# Editing a minibinder against a Roseobacteraceae cupin protein

The target is the (S)-ureidoglycine aminohydrolase cupin domain-containing protein from Roseobacteraceae.

Target sequence: MTAAAGQGAFCPQTDIPNPETPMSLLVPLDPSPDFAPKEATAAPERLLEGAPSFKTWELDTALAEAAKWGKIRTGIWEATAGKTISIKGETFEFCHILSGRCEISEDGGETHVFGAGDSFVMKPGFTGSRNTLETVKKIFVIAS

Starting binder sequence: NEQEEIEKRFEELREIKAPLSQIAYHSKDKKLRKEAKKLALEYFEIEEELVKDDEELQFRARQ

The two are predicted to dock like this:
Amino acid sequence: MTAAAGQGAFCPQTDIPNPETPMSLLVPLDPSPDFAPKEATAAPERLLEGAPSFKTWELDTALAEAAKWGKIRTGIWEATAGKTISIKGETFEFCHILSGRCEISEDGGETHVFGAGDSFVMKPGFTGSRNTLETVKKIFVIAS
Amino acid sequence: NEQEEIEKRFEELREIKAPLSQIAYHSKDKKLRKEAKKLALEYFEIEEELVKDDEELQFRARQ
């Protein structure tokens, strides 16, 4: 017989689960988020061409939890056309392009073009530039 | 206060890096581009250390 209080609540002190307020370690990523993004424009020290604007939707659980080697951030990012410097420092970044088209150029290396369905990694120490050709929307995972 | 000093230094670093970045990518002088890029990267490293414990500044820095 389930206790009447909370009817199976997920209260902090309860031994009885509350199915109406579930806590989950599985967090879906909606590629079209319905909450407000953080908005920004290119930092002056990174801006090379155009006037790109950025929208970032982060999953809030990434801010509350830290991985063994640092903080993991995940979310959706959108950028309008323009060219900016890309410097990763000690940051690792995985990207999956949902829509749009961009060029990623490595200093002293090659330029790659990415569009919908493509994925890539920028390792710590990467320096180069991103040239957004058509508004890009991407899934990102950042470890720093 | 300490937070105001970090914010002030963050803005000073951006003011230093912006012209270096323009030179590093737009100057017609190959040697000047190379030297400006080297300096800009050093200032980006200083910034990374400055903001390592401040998530808001980290977000602003990577835009």

None of these binders has been made or tested, and every structure and outcome here is a computed prediction.

## Trial 1: H26→Q and E56→P

What happens with H26→Q in the binder's first helix and E56→P in its third? The model finds binding far less likely than for the starting design. H26 had rested against target L48 and hydrogen-bonded to its backbone, while E56 formed a salt bridge with target K38. The variant cannot be placed reliably. Proline may disrupt the helix, but either edit could be responsible.

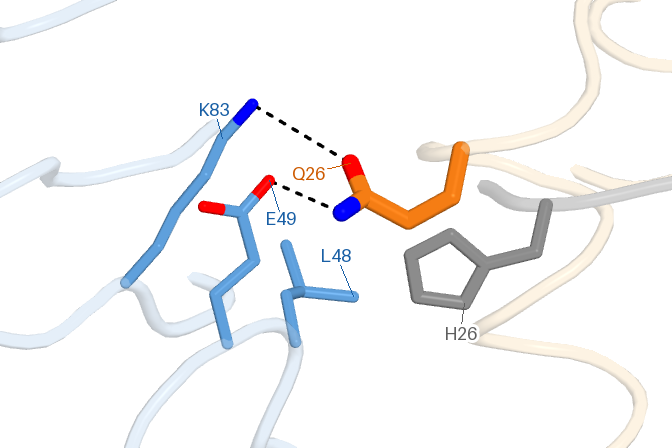
H26→Q, with the old side chain in gray, the new one in orange and target L48, E49 and K83 in blue. Throughout, dashed lines are the polar contacts of just the one model drawn; the text goes by what most predictions agree on, which may be fewer bonds.

## Trial 2: F59→M

Can methionine replace the ring of F59 in the binder's third helix? By the model, this variant is less likely to bind. Phenylalanine lies against target K38 and T56, whereas methionine meets target E58, and binder Q63 loses touch with target A40. A flat ring may fit these strands better than a flexible chain.

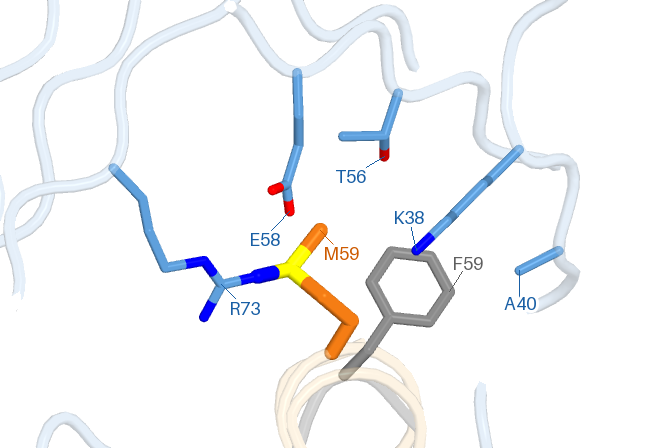
F59→M beside target K38, T56 and E58.

## Trial 3: F44→Q

How does a polar side chain fare at binder position 44, in the second helix? F44→Q lowers the predicted chance of binding. The ring nestles against target E45, R46 and I87, while glutamine only grazes the latter two. Binder K17 also loses its salt bridge to target E45. This patch seems to favor a broad nonpolar surface.

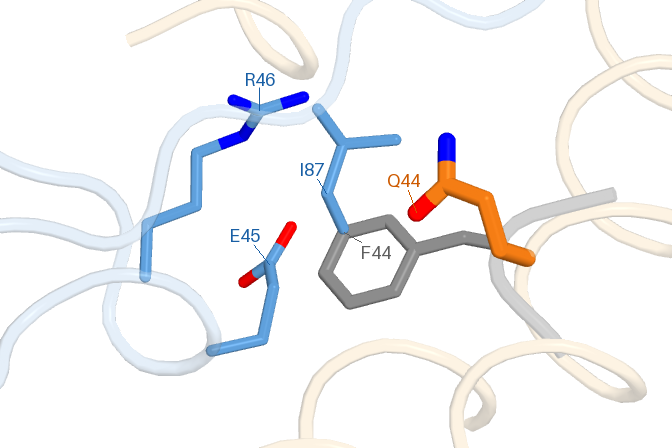
F44→Q with target E45, R46 and I87.

## Trial 4: Q63→R

What if the binder's terminal loop ends in arginine? Binding becomes much less likely in the model. Q63 contacts target A40 and F54, and R63 exchanges them for target W77. A charge may be poorly accommodated among these nonpolar side chains.

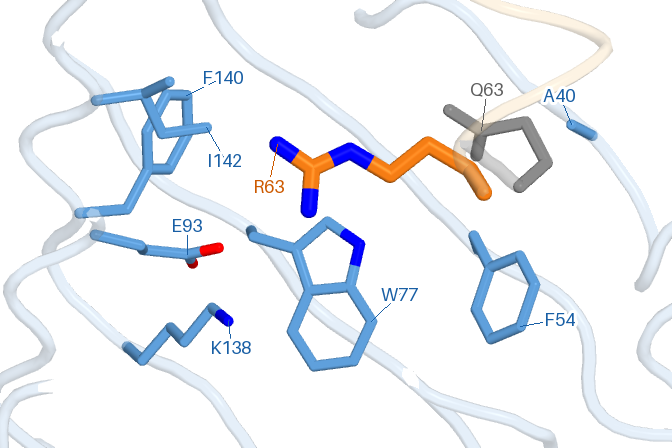
Q63→R near target A40, F54 and W77.

## Trial 5: R14→Y

Does tyrosine suit position 14 in the binder's first helix? The model rates this design far less likely to bind. R14 both leans on target E45 and pairs with its charge, and with tyrosine no dependable arrangement emerges. Losing that salt bridge is a plausible cause.

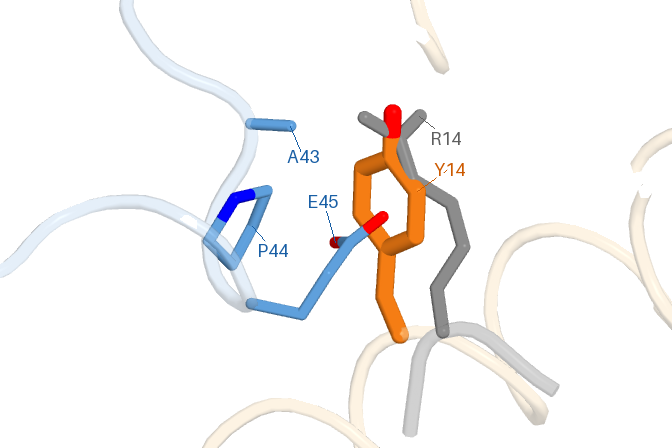
R14→Y beside target A43, P44 and E45.

## Trial 6: E48→D

What comes of shortening E48 in the binder's second helix to aspartate? The predicted likelihood of binding is about the same, and the edit is not kept. Glutamate hydrogen-bonds to the backbone of target E90 but sits near its negative charge. Aspartate makes no lasting contact, so losing an attraction and a repulsion may even out.

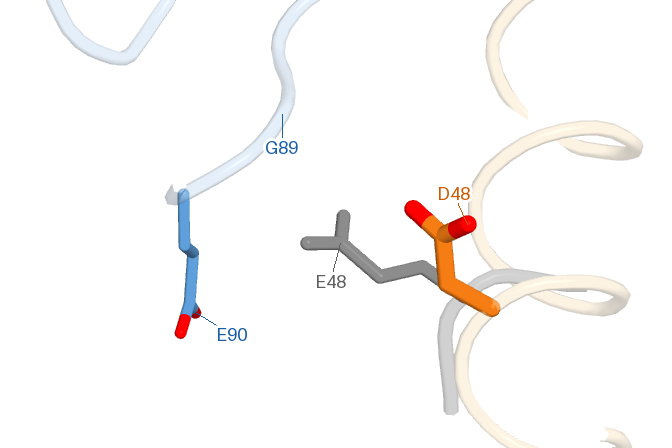
E48→D near target G89 and E90.

## Trial 7: Q22→S and E56→K

How does the binder respond to Q22→S in its first helix and E56→K in its third? Together they make binding less likely, by the model. Q22's hydrogen bond to the backbone of target L47 disappears, as does E56's salt bridge with target K38. Serine is probably too short, and lysine cannot pair with another lysine, though their effects cannot be separated.

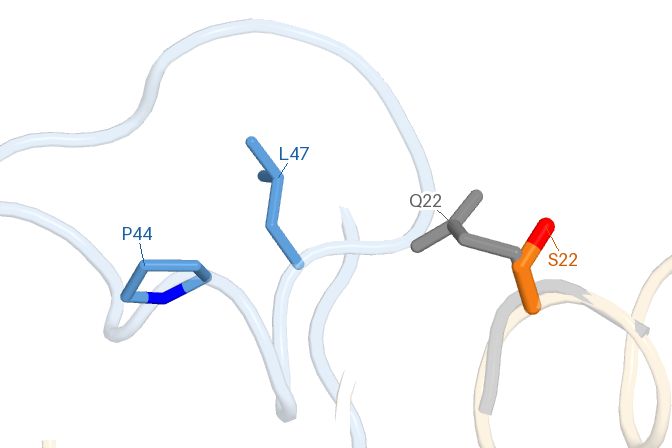
Q22→S beside target P44 and L47.

## Trial 8: R14→M and K17→R

What if the binder's first helix carries methionine at 14 and arginine at 17? The modelled chance of binding drops sharply. Both original residues form salt bridges with target E45, and the variant has no trustworthy placement. This fits the suggestion from trial 5 that R14 matters, although K17→R may contribute.

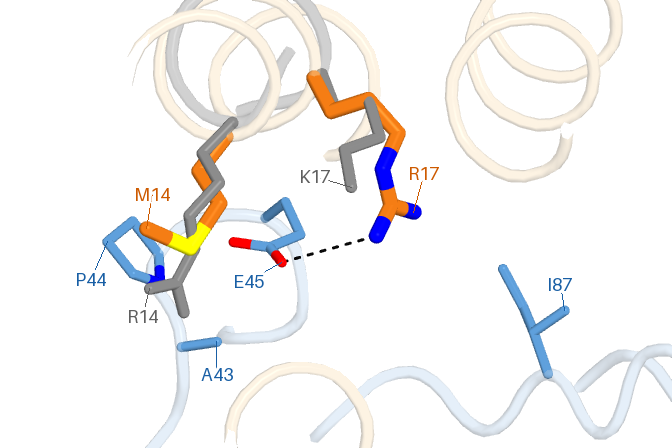
R14→M and K17→R around target P44 and E45.

## Trial 9: E55→D and R62→Q

What do E55→D and R62→Q do in the binder's third helix? The model sees little difference, so the starting sequence remains the best design so far. D55 keeps the salt bridges to target K71 and R73 but approaches the target's negative E65. Q62 gives up a salt bridge with target E58 while escaping repulsion from target R73. These gains and losses may cancel.

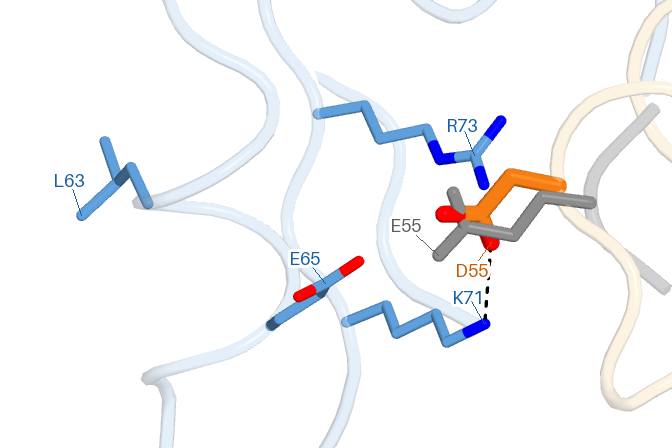
E55→D among target E65, K71 and R73.

## Trial 10: A18→I and Q63→W

What follows from adding bulk with A18→I in the binder's first helix and Q63→W at its tail? This design is far more likely to bind, by the model, and becomes the best design so far, with both edits carried forward. I18 meets target P44 and E45 as alanine did, but offers more nonpolar surface. W63 lies against the target's aromatic F54 and W77.

Elsewhere, the backbone of binder R62 gains a hydrogen bond to target R46, and binder K17 loses its salt bridge. Fuller packing probably explains the gain, but this trial cannot divide the credit.

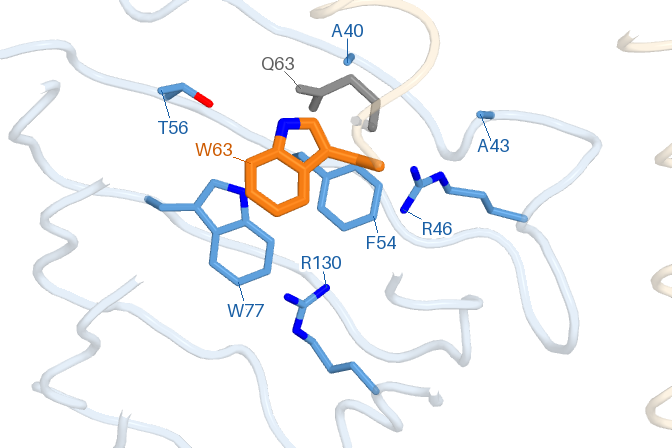
Q63→W with target A40, F54 and W77.

## Trial 11: E47→R

How does reversing the charge of E47, in the binder's second helix, turn out? Predicted binding is less likely than for the best design so far. Arginine replaces a repulsion from target E45 with a salt bridge, but comes near the target's positive R46. Binder F44 also loses contact with both residues, which may outweigh the new attraction.

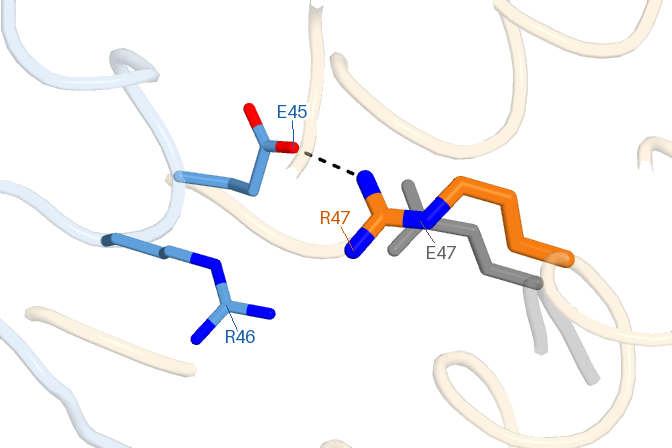
E47→R beside target E45 and R46.

## Trial 12: F44→Y

What does adding a hydroxyl to binder F44 do? The model judges the tyrosine variant much less likely to bind. Y44 still touches target E45, R46 and I87, and adds a hydrogen bond to that glutamate's backbone. The contacts do not explain the loss, though burying a polar group may carry a cost.

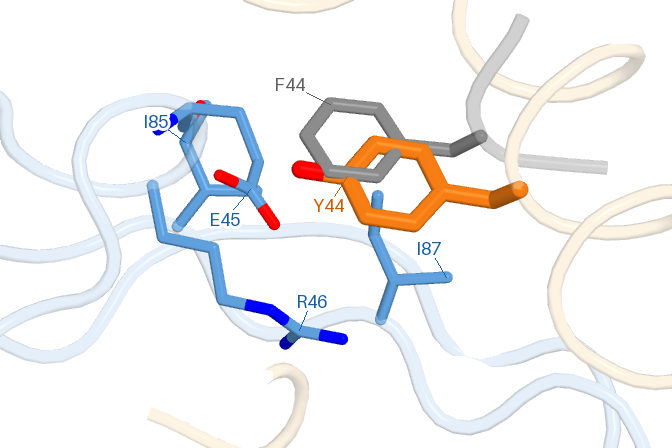
F44→Y among target E45, R46, I85 and I87.

## Trial 13: E47→H and R62→Y

How do E47→H and R62→Y fare in the binder's second and third helices? The pair reduces the computed likelihood of binding. H47 only brushes target E45. Y62 rests against target R46 but lacks the backbone hydrogen bond that R62 made to it. That loss may outweigh the relief from like charges, though neither edit is tested alone.

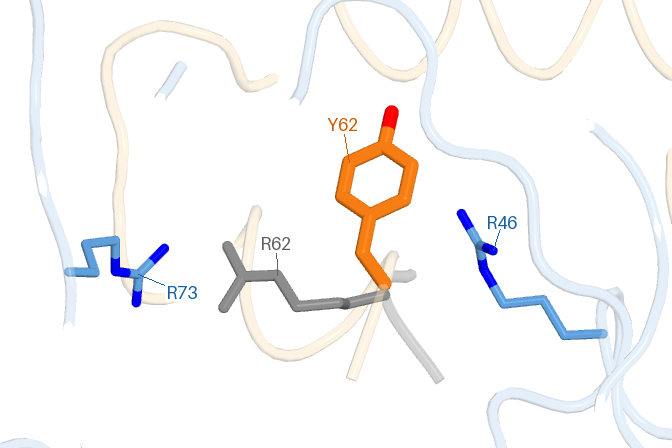
R62→Y near target R46 and R73.

## Trial 14: F44→G and R62→L

What happens with glycine at binder position 44 and leucine at 62? Binding is predicted to be far less likely, and the model cannot settle on a complex. Glycine removes the ring that covered target E45, R46 and I87, and may loosen the helix. Leucine's share in the result is unknown.

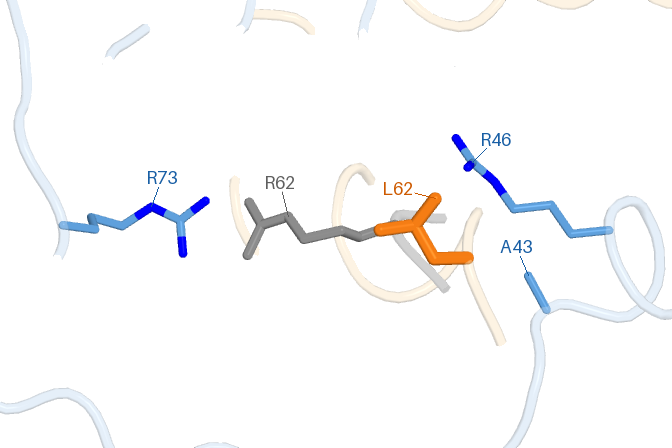
R62→L, overlaid on the earlier design's pose, near target A43, R46 and R73.

## Trial 15: E48→Y

Would a ring suit binder position 48? E48→Y leaves the design less likely to bind in the model. Glutamate hydrogen-bonds to the backbone of target E90, while tyrosine both hydrogen-bonds to that residue and lies against it. These contacts offer no clear reason for the decline.

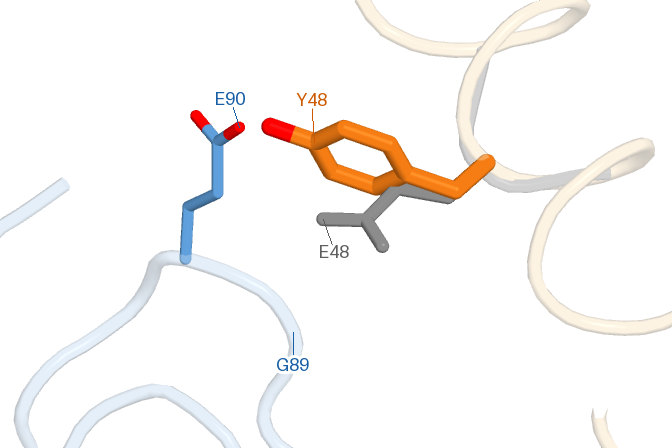
E48→Y beside target G89 and E90.

## Trial 16: I18→M

Can methionine stand in for binder I18? The modelled likelihood of binding falls steeply. Both side chains touch target P44 and E45, so the partners alone do not explain it. Branched isoleucine may fit this surface more snugly than flexible methionine.

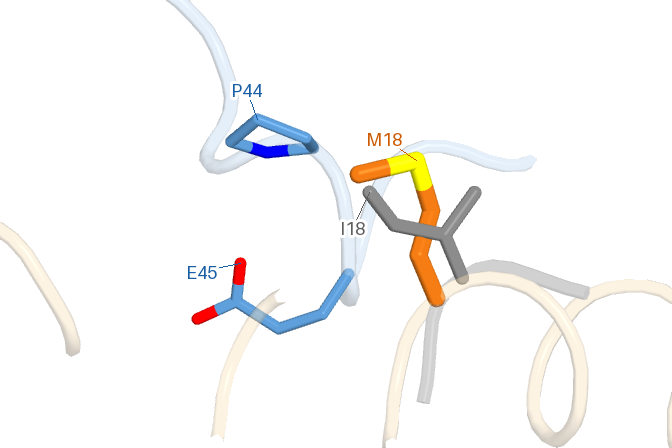
I18→M against target P44 and E45.

## Trial 17: K17→I

What if K17, in the binder's first helix, becomes isoleucine? The model finds binding more likely, and the edit is kept. In the best design so far, lysine touches target E45 without forming a salt bridge. Isoleucine preserves that contact, and binder F44 gains one with target I85. A nonpolar side chain may serve better where the charge was going unused.

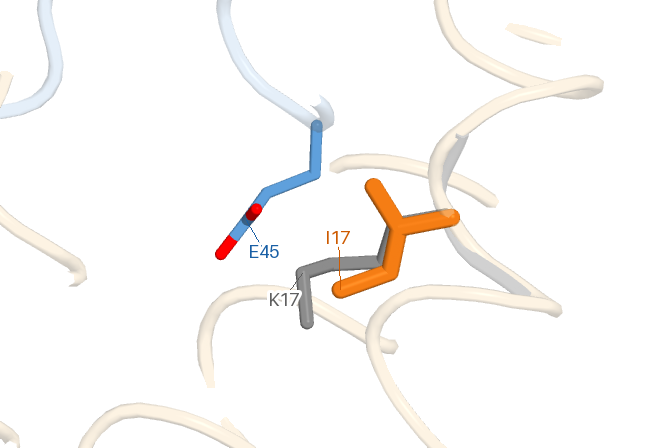
K17→I beside target E45.

## The final design: K17→I, A18→I and Q63→W

The best design overall comes from trial 17. The model places it confidently and rates it far more likely to bind than the starting design.

Final binder sequence: NEQEEIEKRFEELREIIIPLSQIAYHSKDKKLRKEAKKLALEYFEIEEELVKDDEELQFRARW

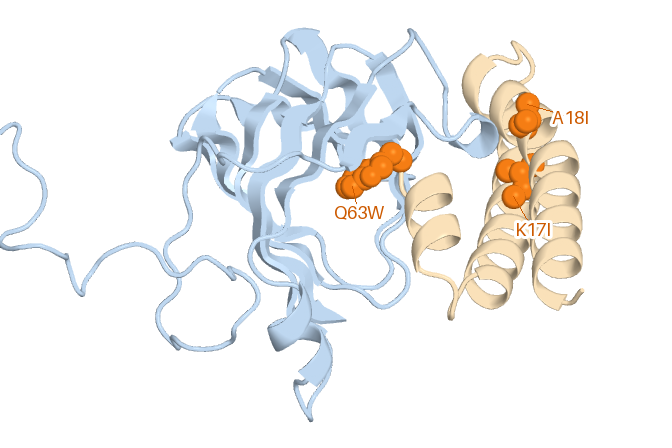
The final complex, with the target in pale blue, the binder in pale orange and the changed side chains as orange spheres.

## What this target wants from a binder

The predictions favor a first helix that surrounds target P44 and E45, with arginine at binder position 14 for a salt bridge and isoleucines at 17 and 18 for packing. They also favor aromatic rings on the binder: F44 against target E45, R46, I85 and I87, F59 along target K38 to A40, and W63 against target F54 and W77. The benefit of W63 is seen only together with I18.

Binder S21, Q22 and H26 hydrogen-bond to the target's backbone, binder Y25 and K37 engage target D107, and the binder's backbone at 61 and 62 holds target R46. None of these positions is tested by a single edit.

The predictions argue against glutamine or tyrosine at binder position 44, tyrosine at 14 or 48, methionine at 18 or 59, and arginine at 47 or 63. In the model, an added hydrogen bond or salt bridge does not reliably help, and well-fitted nonpolar packing appears to count for more.